The target was an ArsR family transcriptional regulator from Sphingomonadales.

Target sequence: MASSAKTIRAKVLAVVASSGEAGVIGDDVANALDLHVTQVRSRLSELVAGKKVADSKKRRKGASGRSGCVWVLPEFAPADNDNDTQDGAA

Starting antibody Fv, numbered sequentially along each chain: VH: QVQLVQSGAEVVKPGASVKVSCKASGYTIDLYSMHWVRQAPGQGLEWIGSIAPLVDVTNYAQKFQGRATLTVDTSISTAYMELSRLRSDDTAVYYCTRRVKKKRGYSLVWGKGTTVTVSS VL: DIVMTQTPLSLSVTPGQPASISCKSSQSSLSSFGSNIFSWYLQKPGQSPQSLIYKGSIRASGVPDRFSGSGSGTDFTLKISRVEAEDVGVYYCGQLFAQIITFGSGTKVEIK

Backbone model:
């Protein structure tokens, strides 16, 4: 296998991006990329540290029955307050 | 508050290209996808594509693949939509729109639109 | 491609009467990771579209409670319990998944 951590990180990010607001757990990413989940978890940790992936604050059980964090792009993470909502009538 | 300010109306000839700008203010531009939607006279809304600046991901509706190009200049908080090989049925109002986060989801904020008229 | 089918295409309503608009999606999900997010938009005459309902049932800021959204899977409904003159315009359903939006054909609502 010639894939580097940098290459795998890019593929993981693409899967998270394609999931939109629904998001993905680590098992989903591992299955989609045909990778071992431990490789995926390491890349997700790096992406979270780099602020390219965020915790949706939701949890979901995977096919294995284990509950995992649902990961999303930051734009789909819940807002800390409602000031992002200034689309109303003033 | 979030505002999207679009460039002014354009009249162009068939076969030419047009580049519409959308400047975002009042919010963190880097974190949000920008969508482009058009509306021909008397017609419904038609999604053109989107660009996510944070991850440099661009999506196009199949109809526009190969003709539309979406870019962002984050240094001036401005998104661009370029449409090439224009024909008369490309005459429309072109909108930029982007997500605004809510506690329980999101909504969209819309630009006022840029009228592009393709005339011989 | 995803197709969003709205019915009816136009609706002429006596003021104070209810109205109902249906939207059906050809697919419930664009990927194996999750379901699509349904939204409703209103475009009043001469204006840009504006959000009305998001996530299927949540009213956008400033939207009166006479508007309600419901449904699941591929079938969604917008109801106006008592149509008022200010409700005239074109109503669009939209489906957002990831970074793709698909719009319905629109339903024109007018007062008779």
């Amino acid at each position: 296998m010639a894939s580097s951590a940098k290459t795998i990180r890019a593929k993981v990010l693409a899967v998270v991006a394609s999931s939109g607001e629904a998001g993905v757990i680590g098992d989903d990413v591992a299955n989609a990329l045909d990778l071992h989940v431990t490789q995926v978890r390491s890349r997700l940790s790096e992406l979270v540290a780099g602020k390219k992936v965020a915790d949706s604050k939701k949890r979901r059980k995977g096919a294995s029955g284990r509950s995992g964090c649902v990961w999303v792009l930051p734009e789909f993470a819940p807002a800390d307050n409602d000031n992002d909502t200034q689309d109303g009538a003033a | 508050q979030v505002q999207l300010v679009q460039s002014g109306a354009e009249v162009v000839k068939p076969g030419a290209s047009v580049k519409v700008s959308c400047k975002a203010s009042g919010y963190t531009i880097d974190l949000y996808s920008m969508h482009w939607v058009r509306q021909a006279p008397g017609q419904g809304l038609e999604w053109i594509g989107s660009i996510a600046p944070l991850v440099d991901v661009t999506n196009y509706a199949q109809k526009f693949q190969g003709r539309a190009t979406l870019t962002v200049d984050t240094s001036i908080s401005t998104a661009y939509m370029e449409l090439s090989r224009l024909r008369s049925d490309d005459t429309a109002v072109y909108y930029c729109t982007r997500r605004v986060k809510k506690k329980r989801g999101y909504s969209l904020v819309w630009g006022k639109g840029t009228t592009v008229t393709v005339s011989s | 491609d995803i197709v969003m089918t709205q019915t009816p295409l136009s609706l002429s309503v006596t003021p104070g009467q209810p109205a109902s608009i249906s939207c059906k999606s050809s697919q419930s999900s664009l990927s194996s990771f999750g379901s699509n997010i349904f939204s409703w938009y209103l475009q009043k005459p001469g204006q840009s579209p504006q959000s009305l309902i998001y996530k299927g049932s949540i009213r956008a800021s400033g939207v009166p409670d006479r508007f309600s959204g419901s449904g699941s899977g591929t079938d969604f409904t917008l109801k106006i319990s008592r149509v008022e003159a200010e409700d005239v315009g074109v109503y669009y359903c939209g489906q957002l998944f990831a970074q793709i939006i698909t719009f319905g054909s629109g339903t024109k609502v007018e007062i008779k």

All complexes were modelled, and every binding outcome is a prediction drawn from them rather than a measurement.

## Mutant 1: heavy Lys102Thr

Heavy Lys102, in CDR-H3, formed a salt bridge with target Asp87. Put simply, the replacement with threonine was predicted to leave the binder sticking about as tightly as before. Thr102 found no lasting contact, while heavy Tyr106 gained a hydrogen bond to the backbone of target Ala77, which may have offset the lost bridge. The starting design remained the parent.

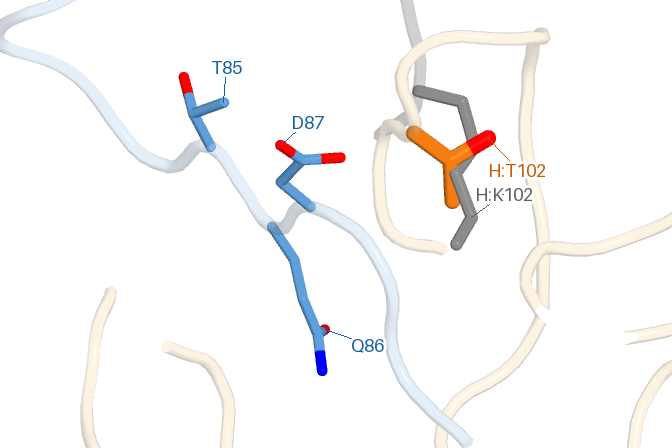
Heavy Lys102Thr, with the old side chain in gray, the new one in orange, and target Thr85, Gln86 and Asp87 in blue. Only one of the repeated predictions is pictured each time, with dashes for its possible hydrogen bonds; the text follows the consensus of the predictions, so the two can differ.

## Mutant 2: heavy Val100Arg

Heavy Val100, also in CDR-H3, rested against target Asp84. Per the model, Val100Arg probably boosted affinity. Arginine kept that contact and added a salt bridge, so a positive charge likely suited the carboxylate better than a small hydrophobic group had. This mutant became the parent.

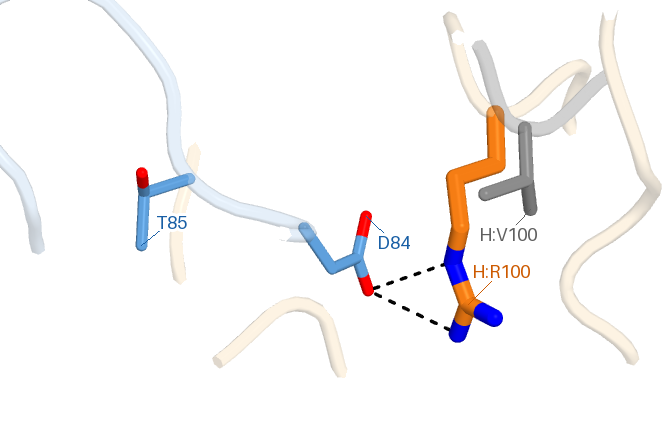
Heavy Val100Arg with target Asp84 and Thr85.

## Mutant 3: heavy Ser33Tyr

Heavy Ser33, in CDR-H1, hydrogen-bonded to target Glu75 through both backbone and side chain. Ser33Tyr rendered the binder far less potent in predicted binding and was dropped. The mutant could not be placed reliably on the target. Presumably the bulky ring did not fit where serine's short hydroxyl had reached the glutamate.

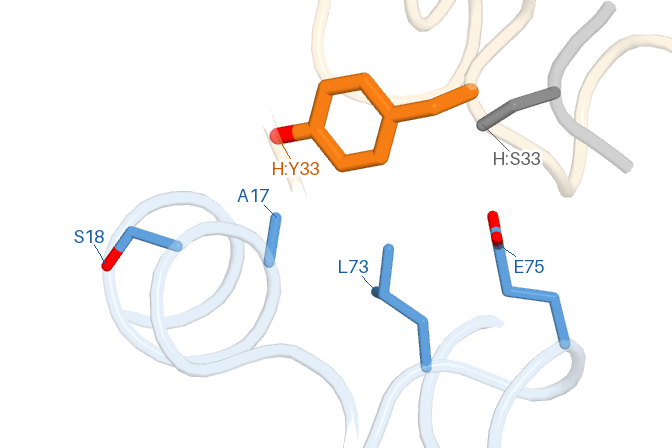
Heavy Ser33Tyr with target Ala17, Ser18, Leu73 and Glu75.

## Mutant 4: heavy Arg98Gln

Heavy Arg98, at the base of CDR-H3, only grazed target Asp84 and Gln86. In short, glutamine was predicted to make the binder stick far less tightly, and the parent was kept. No convincing complex emerged. Such faint contacts did not explain the loss, though the arginine may have supported the loop's shape.

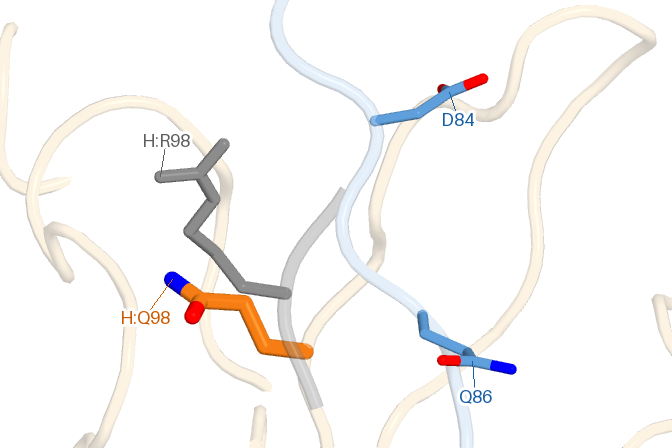
Heavy Arg98Gln with target Asp84 and Gln86.

## Mutant 5: heavy Leu54Phe

Heavy Leu54, in CDR-H2, lay against target Lys52 and Pro74. According to the model, Leu54Phe probably lowered affinity sharply, so leucine stayed. The binding geometry became uncertain, leaving no contacts to explain why this hydrophobic exchange fared so poorly.

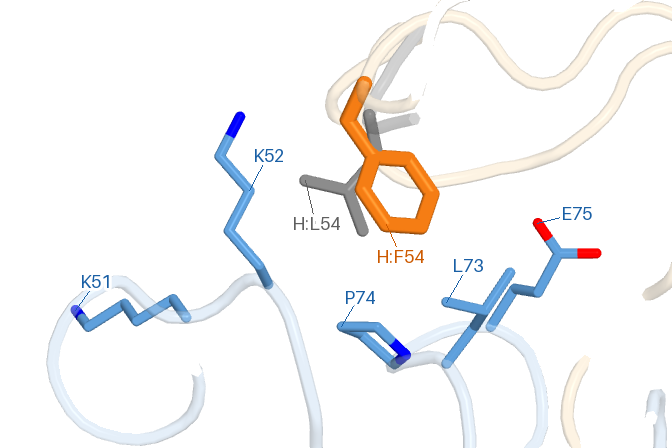
Heavy Leu54Phe with target Lys51, Lys52, Leu73, Pro74 and Glu75.

## Mutant 6: light Gln99Tyr

Light Gln99, in CDR-L3, made only glancing contact with target Leu73 and Phe76. Gln99Tyr rendered the design a far more potent binder in the prediction, and it became the parent.

Tyrosine packed against target Phe76 and hydrogen-bonded to the backbone of Ala17, a pairing of ring and hydroxyl that probably anchored the light chain. The binder also shifted. Heavy Leu54 traded target Pro74 for Leu13 and Leu73, and heavy Val55 left Leu73. At target Asp82, heavy Lys103 gained packing while heavy Lys102 lost a hydrogen bond.

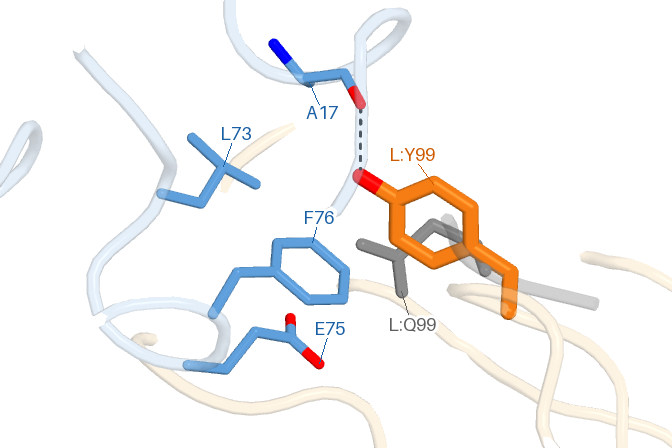
Light Gln99Tyr with target Ala17, Leu73, Glu75 and Phe76.

## Mutant 7: light Tyr99His

Light Tyr99 now linked target Phe76 and the Ala17 backbone. Simply put, histidine was expected to loosen the binder's hold, and it was not kept. His99 hydrogen-bonded to target Glu75 instead, and heavy Leu54 and Val55 returned to their earlier partners. The smaller, more polar ring apparently could not span the same gap.

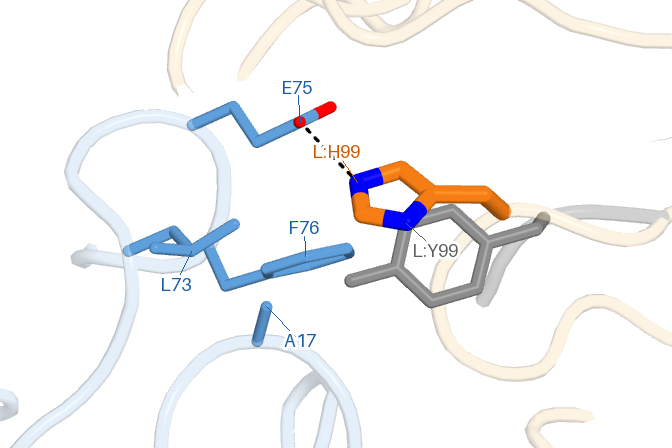
Light Tyr99His with target Ala17, Leu73, Glu75 and Phe76.

## Mutant 8: heavy Ala52Leu and Pro53Ala

Neither heavy Ala52 nor Pro53, both in CDR-H2, touched the target consistently. Per the model, the two replacements together probably raised affinity, and both passed into the parent.

Leu52 brushed target Leu73 and Glu75, Ala53 made no lasting contact, and heavy Lys102 regained its hydrogen bond to the backbone of target Asp82. Leucine may have filled spare room, or removing proline may have relaxed the loop, but neither replacement was tested alone.

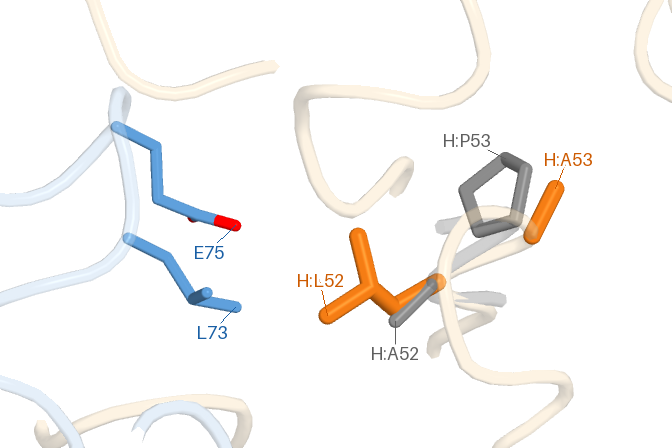
Heavy Ala52Leu and Pro53Ala with target Leu73 and Glu75.

## Mutant 9: light Tyr99Leu

In the new parent, light Tyr99 still engaged target Ala17 and Phe76. Tyr99Leu rendered modelled binding far weaker and was discarded. Leucine lost both contacts and merely skimmed target Glu75, while heavy Leu54 and Lys103 lost packing against target Leu73 and Asp82, respectively. Hydrophobicity alone seemed insufficient here.

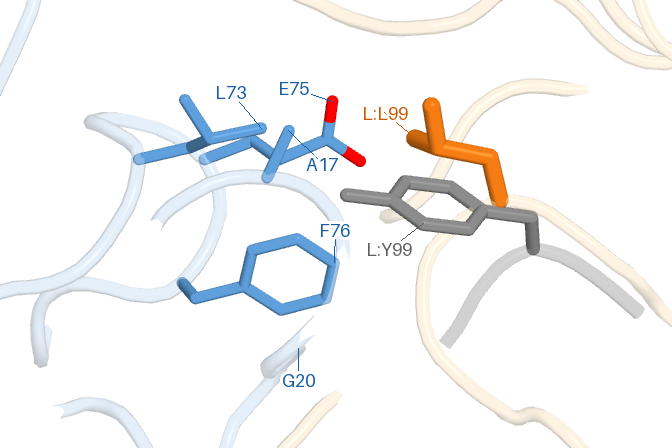
Light Tyr99Leu with target Ala17, Gly20, Leu73, Glu75 and Phe76.

## Mutant 10: heavy Leu52Val and light Tyr54Trp

Heavy Leu52 lightly touched target Leu73 and Glu75, and light Tyr54, a framework residue, just reached target Asp82. In plain terms, the pair was predicted to make the binder stick less tightly, and the parent stood.

Val52 retained only the faint Leu73 contact, Trp54 still grazed Asp82, and heavy Arg99 gained packing against target Glu75. These small changes did not explain the decline or show which replacement caused it.

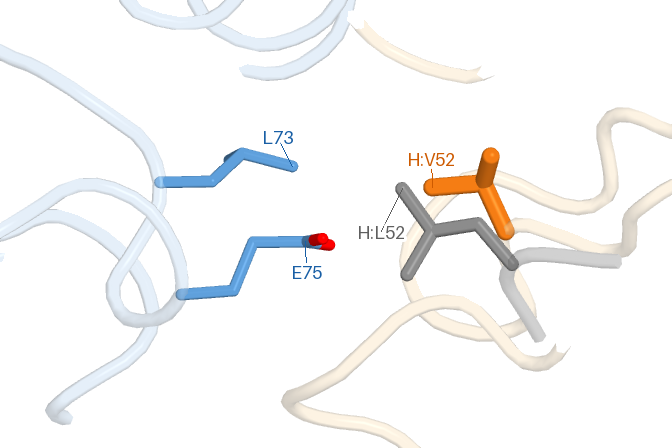
Heavy Leu52Val with target Leu73 and Glu75.

## Mutant 11: light Ser32Ile and Tyr99Phe

Light Ser32, in CDR-L1, brushed target Ala22, while light Tyr99 held target Ala17 and Phe76. By the model's estimate, these replacements probably reduced affinity, and neither was retained.

Ile32 had no stable contact. Phe99 lost the hydrogen bond and the Phe76 packing, keeping only a slight touch on Ala17. The missing hydroxyl was a likely cause, consistent with the other residues tried there, although Ile32 could have contributed.

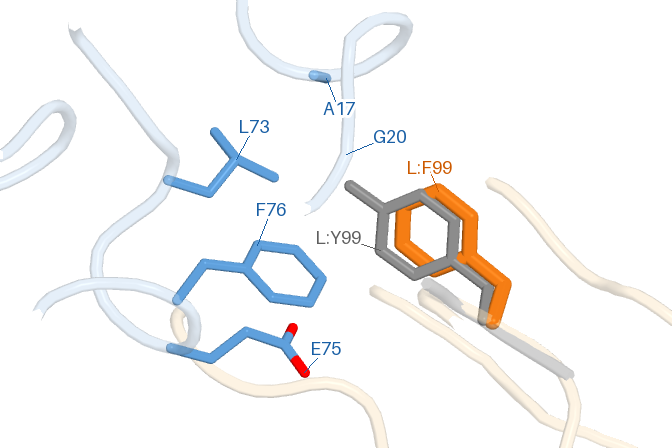
Light Tyr99Phe with target Ala17, Gly20, Leu73, Glu75 and Phe76.

## Mutant 12: heavy Arg98Leu

Heavy Arg98 had no persistent target contact in this parent. Arg98Leu left the binder far less potent in computed binding and was rejected. As with glutamine, no dependable complex resulted. That both a polar and a hydrophobic replacement failed suggested a structural role for arginine at the base of CDR-H3.

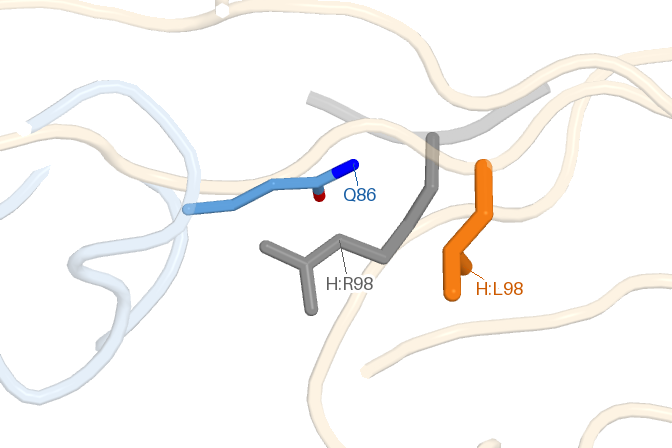
Heavy Arg98Leu with target Gln86.

## Mutant 13: heavy Arg100Phe

Heavy Arg100 formed a salt bridge with target Asp84. Put simply, phenylalanine weakened the predicted grip, so arginine stayed. The ring settled against target Gln86 instead. Heavy Lys101 lost its packing against target Glu75, and heavy Lys102 its bond to the backbone of target Asp82. Together with the earlier valine, this suggested that charge mattered more here than hydrophobic bulk.

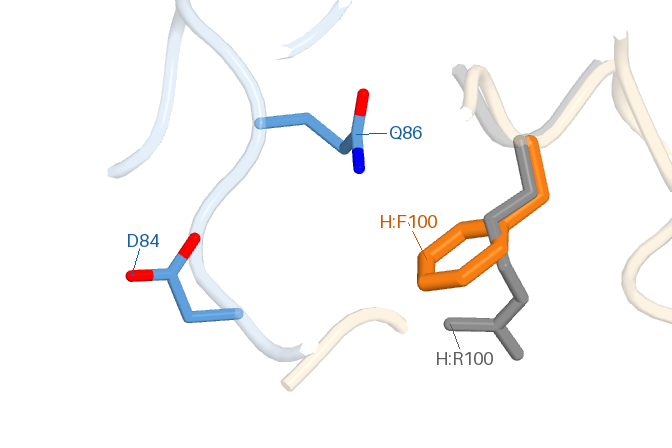
Heavy Arg100Phe with target Asp84 and Gln86.

## Mutant 14: heavy Tyr106Arg

Heavy Tyr106, in CDR-H3, made marginal contact with target Glu21. Per the model, Tyr106Arg probably cut affinity steeply, and it was set aside.

Arginine packed against target Glu21 and Phe76, forming a salt bridge with the former and a hydrogen bond to the latter's backbone. However, heavy Lys102 lost its hold on target Asp82, and heavy Lys103 left target Asp80. The new interactions may have drawn the loop away from that acidic stretch, costing more than they added.

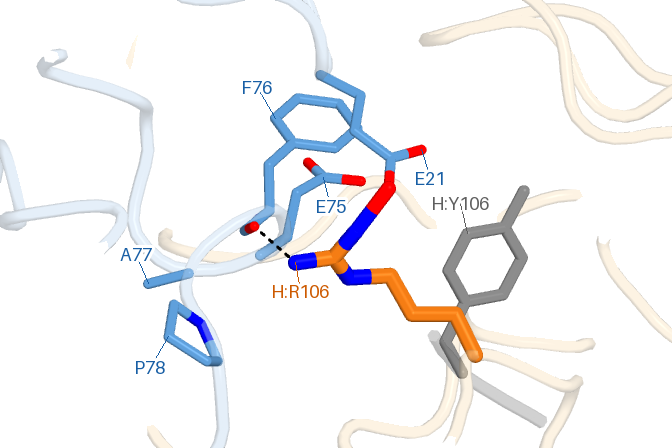
Heavy Tyr106Arg with target Glu21, Glu75, Phe76, Ala77 and Pro78.

## Mutant 15: heavy Leu54Tyr and light Ser35Gly

Heavy Leu54 sat against target Leu13, Lys52 and Leu73, and light Ser35, in CDR-L1, skimmed target Glu21 and Lys58. The replacements rendered predicted binding neither clearly stronger nor weaker, so the parent was unchanged.

Tyr54 preserved the packing and added a hydrogen bond to the Lys52 backbone. Gly35 made no lasting contact, and light Phe97 gained packing against target Glu21. A ring was thus tolerated at heavy position 54, unlike phenylalanine earlier. The hydroxyl, the changed parent or the accompanying glycine could account for the difference.

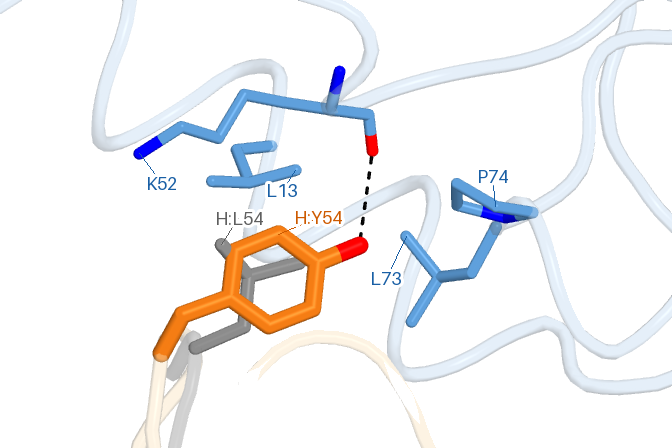
Heavy Leu54Tyr with target Leu13, Lys52, Leu73 and Pro74.

## Mutant 16: heavy Tyr32Leu

Heavy Tyr32, in CDR-H1, leaned against target Glu75. In short, leucine was predicted to make the binder stick much less tightly, and it was not adopted. No trustworthy binding arrangement was found. The flat ring had probably helped seat the glutamate among its polar partners.

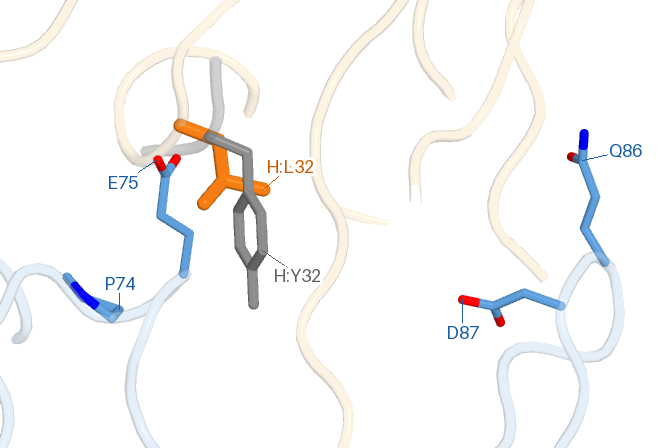
Heavy Tyr32Leu with target Pro74, Glu75, Gln86 and Asp87.

## The resulting design

The best design overall was mutant 8, which carried heavy Ala52Leu, Pro53Ala and Val100Arg with light Gln99Tyr. Its interface was modelled with confidence, and it was predicted to bind far better than the start.

Final sequence: VH: QVQLVQSGAEVVKPGASVKVSCKASGYTIDLYSMHWVRQAPGQGLEWIGSILALVDVTNYAQKFQGRATLTVDTSISTAYMELSRLRSDDTAVYYCTRRRKKKRGYSLVWGKGTTVTVSS VL: DIVMTQTPLSLSVTPGQPASISCKSSQSSLSSFGSNIFSWYLQKPGQSPQSLIYKGSIRASGVPDRFSGSGSGTDFTLKISRVEAEDVGVYYCGQLFAYIITFGSGTKVEIK

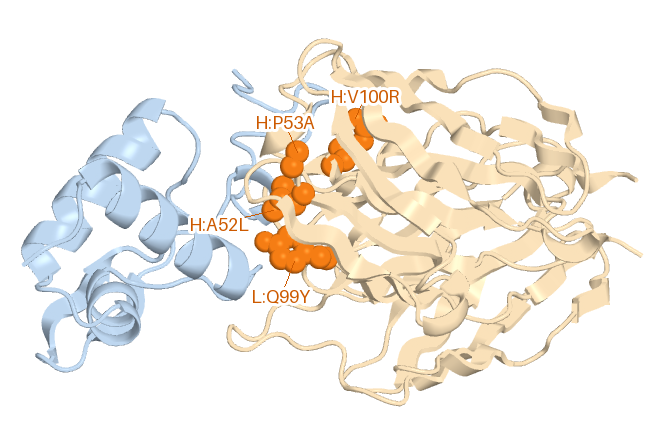
The whole final complex, with the target in pale blue, the binder in pale orange, and side chains that differ from the start as orange spheres.

The predictions favored a binder that surrounded target Glu75 with a ring at heavy Tyr32, a small hydrogen-bonding side chain at heavy Ser33 and a positive charge at heavy Arg99. Light position 99 did best with tyrosine, which reached both target Phe76 and the Ala17 backbone. The target's acidic stretch from Asp80 to Asp84 suited a basic CDR-H3, with heavy Arg100 supplying a salt bridge and heavy Lys102 and Lys103 adding packing and hydrogen bonds. Hydrophobic heavy Leu54 and Val55 covered the patch around target Leu13, and light Phe33 lay against target Ala22 and Arg60. Heavy Leu52 and Ala53 were favored as a pair.

The predictions argued against bulk at heavy 33, leucine at heavy 32, hydrophobic residues at heavy 100, arginine at heavy 106 and, at least in the early parent, phenylalanine at heavy 54. They also disfavored replacing light Tyr99 or heavy Arg98, even though that arginine scarcely met the target.